User: What chemical problem does this site on a bacterial toxin pose for a nanobody?

The toxin's sequence: MKFEWDEAKNSVLKKTRNVCFEDVLVAMSEDRLLDVVPHHNQERYAHQKLFIVKIRAYVYYVPFVEDDEKIFLKNIIPSRKYQKYYTQEKSNG

The starting nanobody: EVQLLESGGGLVQPGGSLRLSCAASGRTDSDYSLAWFRQAPGKERELVSEIDLDGGLYYADSVKGRFTISRDNSKNTLYLQMNSLKPEDTAVYYCNAEDFRSGPPKDYWGQGTLVTVSS

This is the structural model for those sequences.
Amino acid sequence: MKFEWDEAKNSVLKKTRNVCFEDVLVAMSEDRLLDVVPHHNQERYAHQKLFIVKIRAYVYYVPFVEDDEKIFLKNIIPSRKYQKYYTQEKSNG
Amino acid sequence: EVQLLESGGGLVQPGGSLRLSCAASGRTDSDYSLAWFRQAPGKERELVSEIDLDGGLYYADSVKGRFTISRDNSKNTLYLQMNSLKPEDTAVYYCNAEDFRSGPPKDYWGQGTLVTVSS
Repeated sequence: MKFEWDEAKNSVLKKTRNVCFEDVLVAMSEDRLLDVVPHHNQERYAHQKLFIVKIRAYVYYVPFVEDDEKIFLKNIIPSRKYQKYYTQEKSNG
Repeated sequence: EVQLLESGGGLVQPGGSLRLSCAASGRTDSDYSLAWFRQAPGKERELVSEIDLDGGLYYADSVKGRFTISRDNSKNTLYLQMNSLKPEDTAVYYCNAEDFRSGPPKDYWGQGTLVTVSS
């Protein structure tokens, strides 16, 4: 399974969010893939799933599509919902 | 550097409606993840609703179908339309903007506006 993305989008993410698709791959290789869920808006984003990943100290969702040969990463969005659910455990406090 | 000021809170009867506003000033040219939080007496602050950087909308289960988050970029204002209010919605409501452009993400908070739902 190969990972691909749009390099123009990747450049925008680096500039505007201080994050890139390579960070997603690193997070996965370092066991920081927290979950895989269907996209919450199937009407607009049909066939998309989300990787839930921790990059540095924050949680992002990463919409992707896949076929038999590849996974195409679409975006990297920070999420307060997932940040709260996956990294701020009251029992760890 | 962004400053946030909430308004629109008040006393309302159960079943009533309120519209909260959050005016942003200062540095408003950055993309922010925008949210409303609330804190009821004796409870921890909780996320009520969010507009993420992709325009995705989130609502806590307790407010789904009753609250609507929106924004007007021409006025740099975030809104929360609250319908069918219940006593359990009583809380101080806070506007939040989070900036991801550089370094660790930075949170900016308003001072809050009180919503009281009581007969």

Model: It mixes positive charges with greasy and aromatic surfaces, so a binder must accommodate both. The toxin's R80 sits among the nanobody's E50, N96 and E98, while its Y58, Y61, I77 and P78 meet CDR2 and CDR3. Numbering is sequential along each chain, not an antibody scheme. All structures and outcomes here are model predictions, and experiments might show otherwise.

User: Is D54G likely to hurt the interaction?

Model: No, it is predicted to help, and this variant becomes the running best. In CDR2, D54 hydrogen-bonds to the toxin's N75 and rests against I77, whereas glycine only grazes Y61 and I77. Elsewhere, the nanobody's E98 and D107 gain contacts with the toxin's R80, and S33 loses its backbone hydrogen bond there. Glycine may relieve crowding or let the loop turn more comfortably.

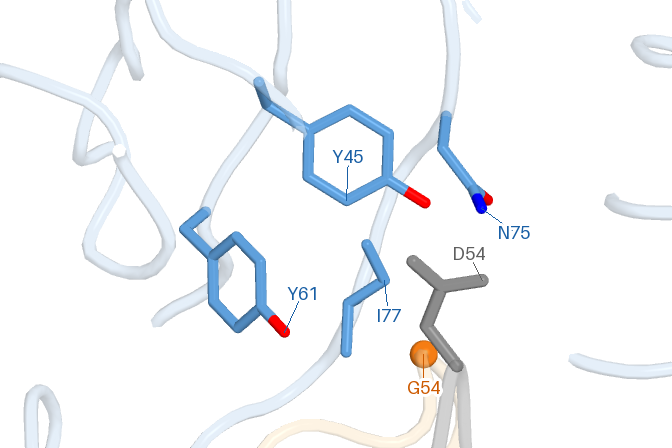
D54G near the toxin's Y61, N75 and I77, with the old side chain gray, the new one orange and toxin residues blue. In every panel, a dashed line is a polar contact in that particular model; only those that persist from model to model count as bonds in the text.

User: I only have budget for variants that improve binding. Does G54L qualify?

Model: It doesn't; predicted binding falls sharply, so glycine stays. Leucine presses against the toxin's Y61 and I77, which glycine hardly reaches. That looks like a good hydrophobic match, so the cost may lie in fitting a side chain into this loop.

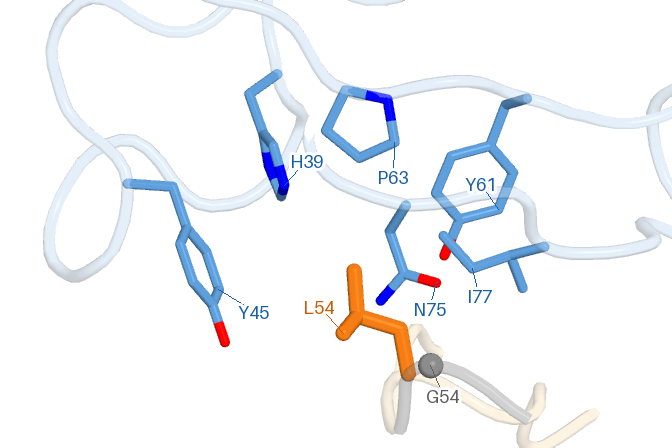
G54L beside the toxin's Y45, Y61 and I77.

User: Does E98R improve binding, or is it a liability?

Model: It improves predicted binding and joins D54G in the running best. In CDR3, E98 forms a salt bridge with the toxin's R80 and a hydrogen bond with its Y58. Arginine gives up both and brings a like charge near R80. The nanobody's S33 regains its backbone hydrogen bond to R80, while F37 loses contact. These changes don't readily explain the gain.

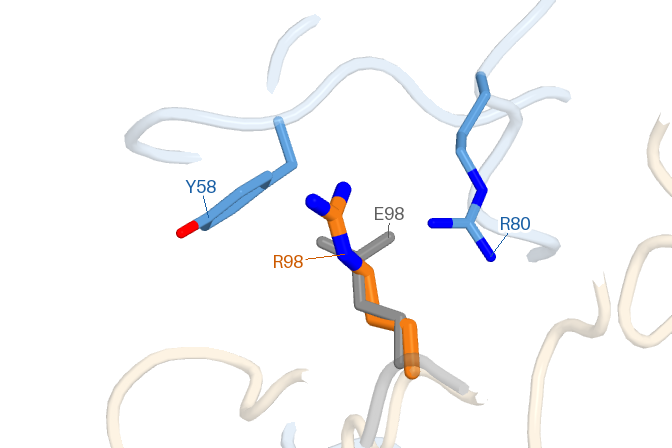
E98R with the toxin's Y58 and R80.

User: Is Y58S, on the nanobody, deleterious to binding?

Model: No, it is predicted to be about neutral, and the running best keeps tyrosine. Both side chains lie against the toxin's K81, suggesting that this CDR2 contact doesn't require an aromatic ring.

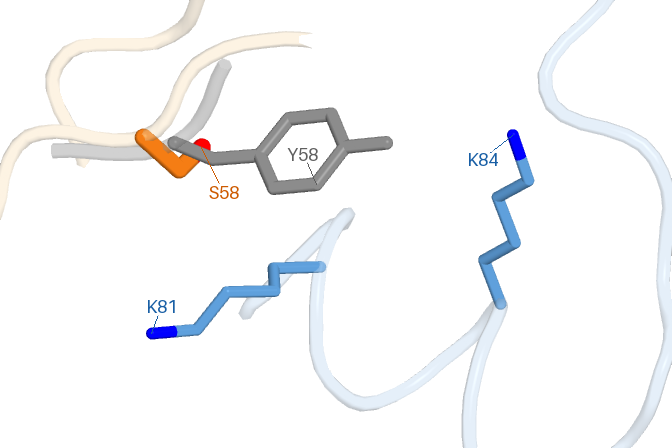
The nanobody's Y58S near the toxin's K81 and K84.

User: Should F100L be considered a gain-of-binding variant?

Model: No, it loses a great deal of predicted binding, so F100 stays. Either residue at this CDR3 position meets the toxin's R17 and P78, and the nanobody's A35 gains contact with R80. A broad, flat ring probably covers the arginine and proline better than branched leucine can.

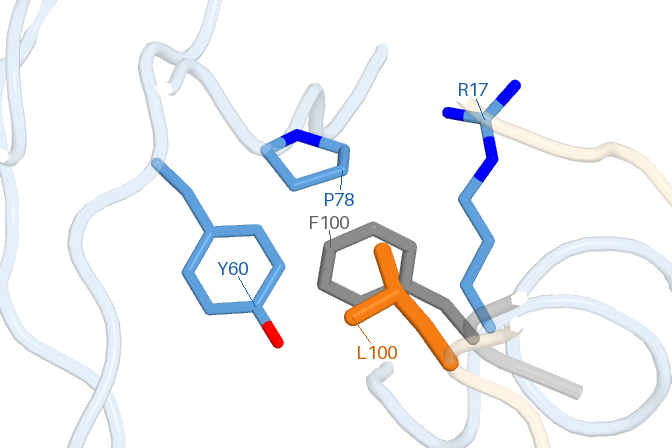
F100L among the toxin's R17, Y60 and P78.

User: With G54E, is binding tightened or loosened?

Model: Loosened, by the look of the prediction, so glycine remains. Glutamate hydrogen-bonds to the toxin's H39 and Y61 and leans on Y45, Y61 and I77, far more than glycine's faint touch. The nanobody's A35 and F37 also pick up R80. The extra contacts may not repay the cost of stripping water from a carboxylate or constraining the loop.

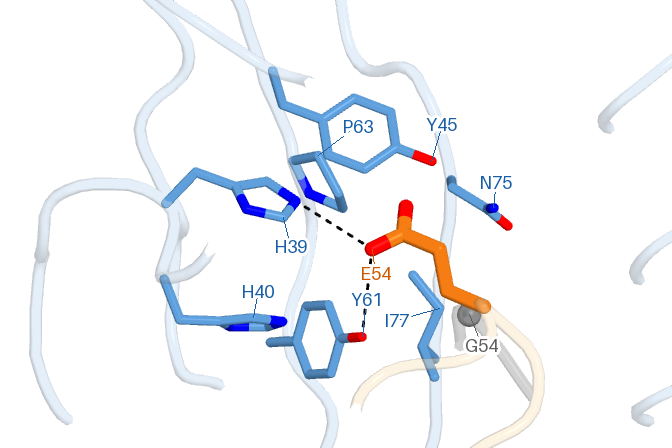
G54E among the toxin's H39, Y45, Y61 and I77.

User: Is N96D likely to hurt the interaction?

Model: No, the predicted interaction stays about the same, and N96 is kept. This CDR3 residue trades a hydrogen bond with the toxin's R80 for a salt bridge. The nanobody's E50 already pairs with that charge, so another acid may add little.

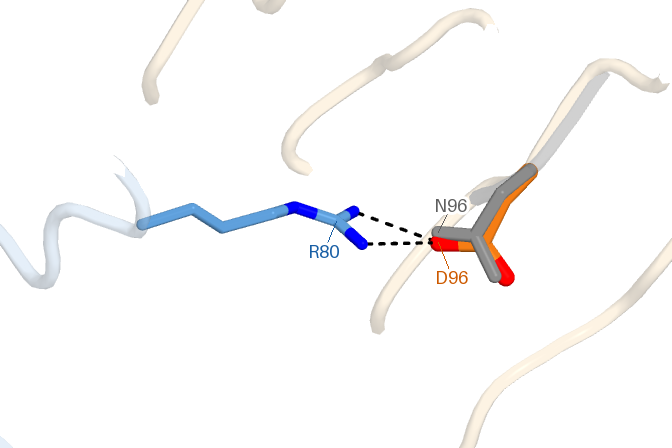
N96D beside the toxin's R80.

User: Does L53I earn a place in my budget?

Model: It doesn't; computed binding is essentially flat, so leucine stays. Both isomers sit against the toxin's R17 and P78 from CDR2, which suggests that this patch tolerates different branching at the same size.

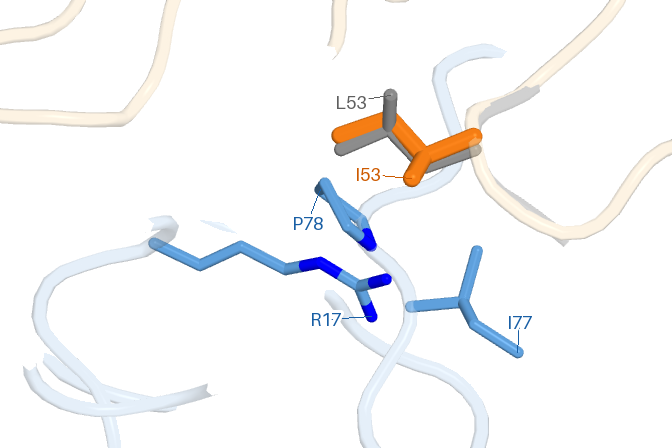
L53I near the toxin's R17, I77 and P78.

User: Is P105A an improvement or a liability?

Model: It improves predicted binding and is carried into the running best. In CDR3, proline rests on the toxin's Y58. Alanine keeps that contact and adds a backbone hydrogen bond to the same tyrosine. Replacing proline frees a backbone NH and relaxes the loop's geometry, either of which could allow that bond.

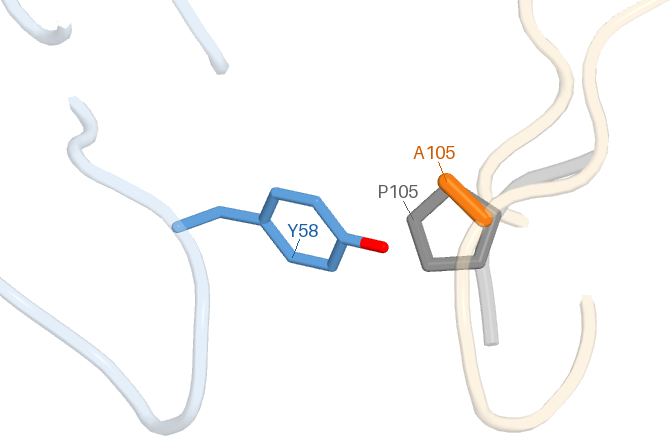
P105A against the toxin's Y58.

User: Is L34V deleterious?

Model: No, it is neutral in the prediction, and L34 is retained. Either side chain at this CDR1 position has only marginal contact with the toxin's R80. The nanobody's S33 gains a hydrogen bond to R80 and W109 meets the toxin's G93, with no apparent benefit.

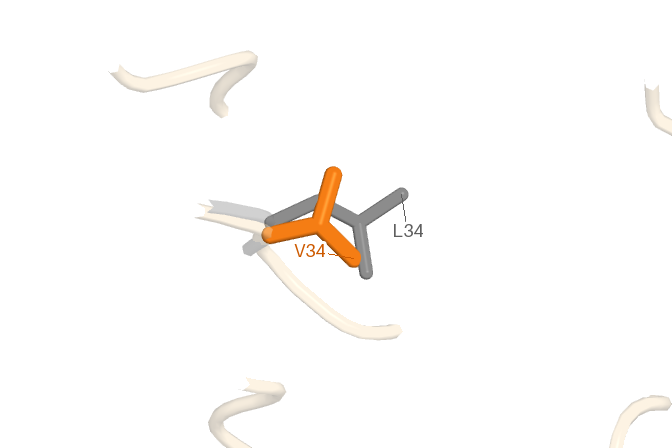
L34V, with no toxin residue close enough to be drawn.

User: Does R98E count as a gain-of-binding variant?

Model: No, predicted binding drops steeply, so arginine stays. In the running best, R98 lies against the toxin's R80 despite their like charges. Glutamate keeps that contact and restores the salt bridge and the hydrogen bond to the toxin's Y58, while the nanobody's A35 also reaches R80. Arginines can stack on one another, which might contribute, but the preference remains largely unexplained.

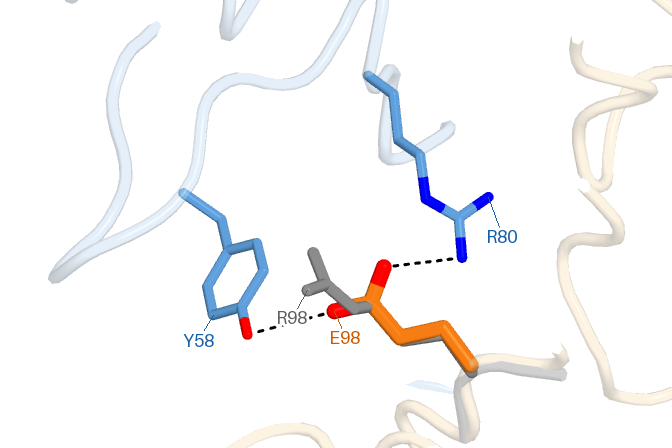
R98E with the toxin's Y58 and R80.

User: Does L53Y tighten or loosen binding?

Model: It is predicted to loosen it, and leucine is kept. Tyrosine meets the same toxin residues, R17 and P78, and the nanobody's S33 adds a hydrogen bond to R80. Since isoleucine is tolerated, the larger, more polar ring may be a poor fit here.

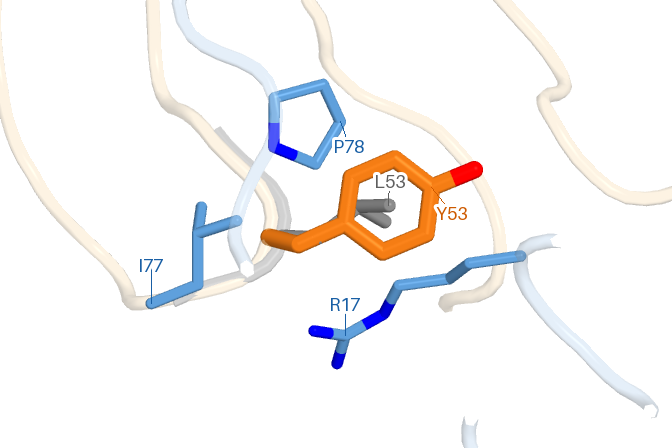
L53Y near the toxin's R17, I77 and P78.

User: Would G103S hurt the interaction?

Model: No, the modelled interaction hardly changes, and the running best keeps G103. Glycine skims the toxin's N18, and serine skims both N18 and R56. This part of CDR3 seems too peripheral for a small side chain to matter.

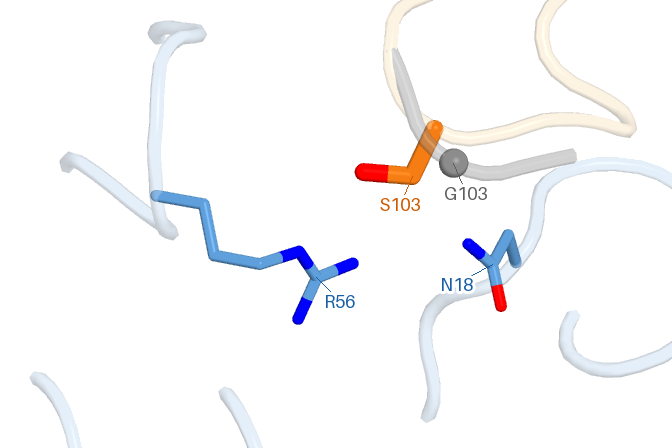
G103S near the toxin's N18 and R56.

User: With the running best as it now stands, does G54L qualify for my budget?

Model: It doesn't; predicted binding again falls sharply, and glycine stays. Glycine lightly brushes the toxin's Y61 and I77, but the leucine variant cannot be placed on the toxin with confidence, so its contacts are unknown. The result agrees with the idea that this loop position poorly accommodates side chains.

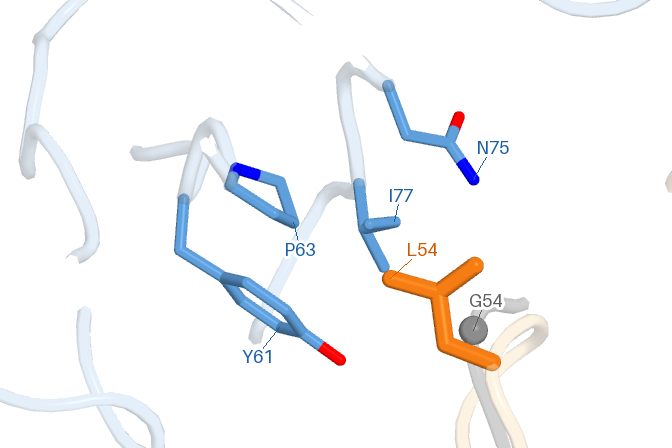
G54L laid onto the earlier design's pose, near the toxin's Y61, N75 and I77.

User: Does R98W improve binding, or is it a liability?

Model: It is a large predicted liability, so R98 remains. Tryptophan removes the like charge beside the toxin's R80 and spreads across its Y58, P78 and R80. The nanobody's R101 gains a backbone hydrogen bond with the toxin's T16, while S33 loses its own to R80. The rigid ring may disturb the surrounding fit where flexible arginine adapts.

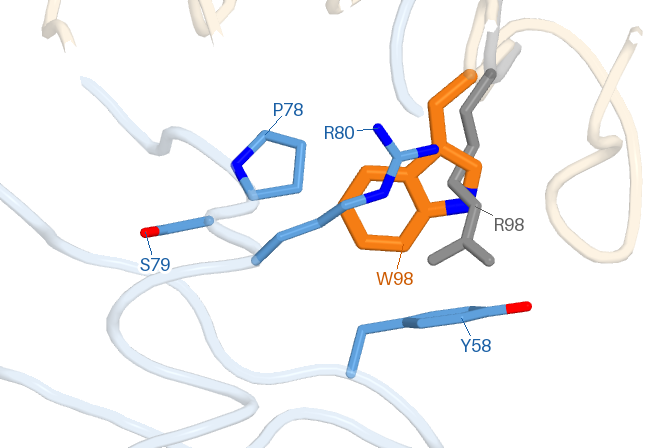
R98W among the toxin's Y58, P78 and R80.

User: Is P104G deleterious to binding?

Model: Yes, it is predicted to be deleterious, and proline stays. Both residues scarcely reach the toxin's Y58, and the nanobody's S33 gains a hydrogen bond to R80, so contacts don't account for the loss. Proline may hold CDR3 in a useful shape that glycine lets slacken.

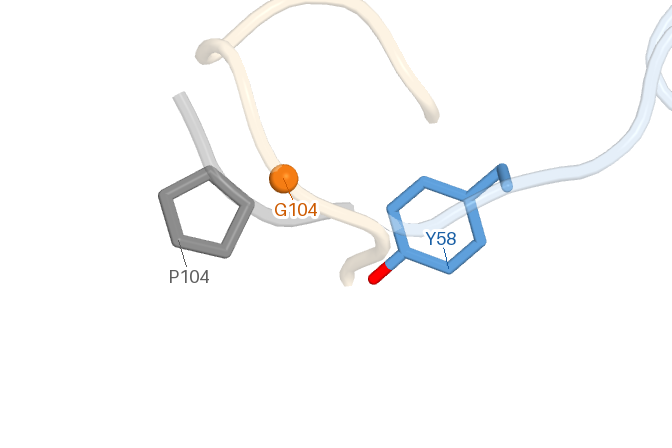
P104G near the toxin's Y58.

User: Should the nanobody's Y58L be considered a gain-of-binding variant?

Model: No, it loses much predicted binding, and tyrosine is kept. Leucine still rests on the toxin's K81, and the nanobody's L53 gains a backbone hydrogen bond to R17. Because serine is tolerated, losing the ring is unlikely to be the cause. A hydroxyl may suit the lysine's surroundings better than a purely greasy group, though the contacts don't show this.

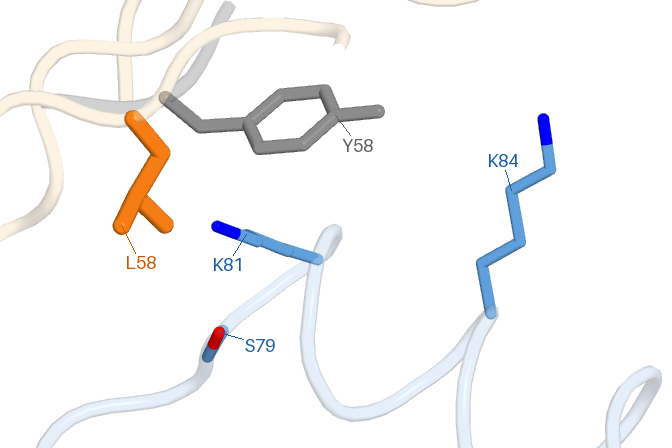
The nanobody's Y58L near the toxin's S79, K81 and K84.

User: Which design comes out best overall?

Model: The one carrying D54G, E98R and P105A. It is predicted to bind far better than the start, with a confidently modelled interface.

Its sequence: EVQLLESGGGLVQPGGSLRLSCAASGRTDSDYSLAWFRQAPGKERELVSEIDLGGGLYYADSVKGRFTISRDNSKNTLYLQMNSLKPEDTAVYYCNARDFRSGPAKDYWGQGTLVTVSS

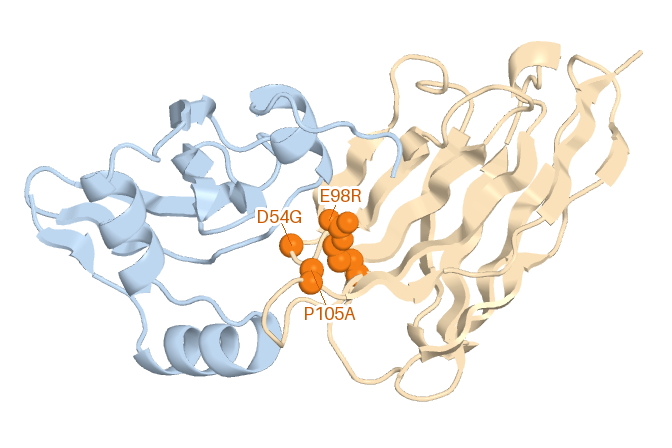
The final complex, with the toxin pale blue, the nanobody pale orange and the side chains that differ from the start as orange spheres.

User: So what does this target want from a binder?

Model: The predictions favor a binder that surrounds the toxin's R80 with polar partners, here S33, E50 and N96, and with nonpolar walls, here F37 and L47. An acid at the nanobody's position 96 adds nothing evident, and position 98 favors arginine over glutamate or tryptophan, despite the like charge.

Against the toxin's R17 and P78, the predictions favor an aromatic ring at nanobody position 100 and a medium aliphatic side chain at 53; avoid leucine at the former and tyrosine at the latter. Near the toxin's Y61 and I77, the nanobody's D52 makes the contacts, though it goes untested, and position 54 does best as glycine, with acids and especially leucine disfavored.

Beside the toxin's Y58, the favored arrangement is proline at nanobody position 104 and alanine at 105, whose backbone can hydrogen-bond. Facing the toxin's K81, the nanobody's position 58 accepts tyrosine or serine, but not leucine. Throughout, added contacts and opposite charges are no guarantee of better predicted binding.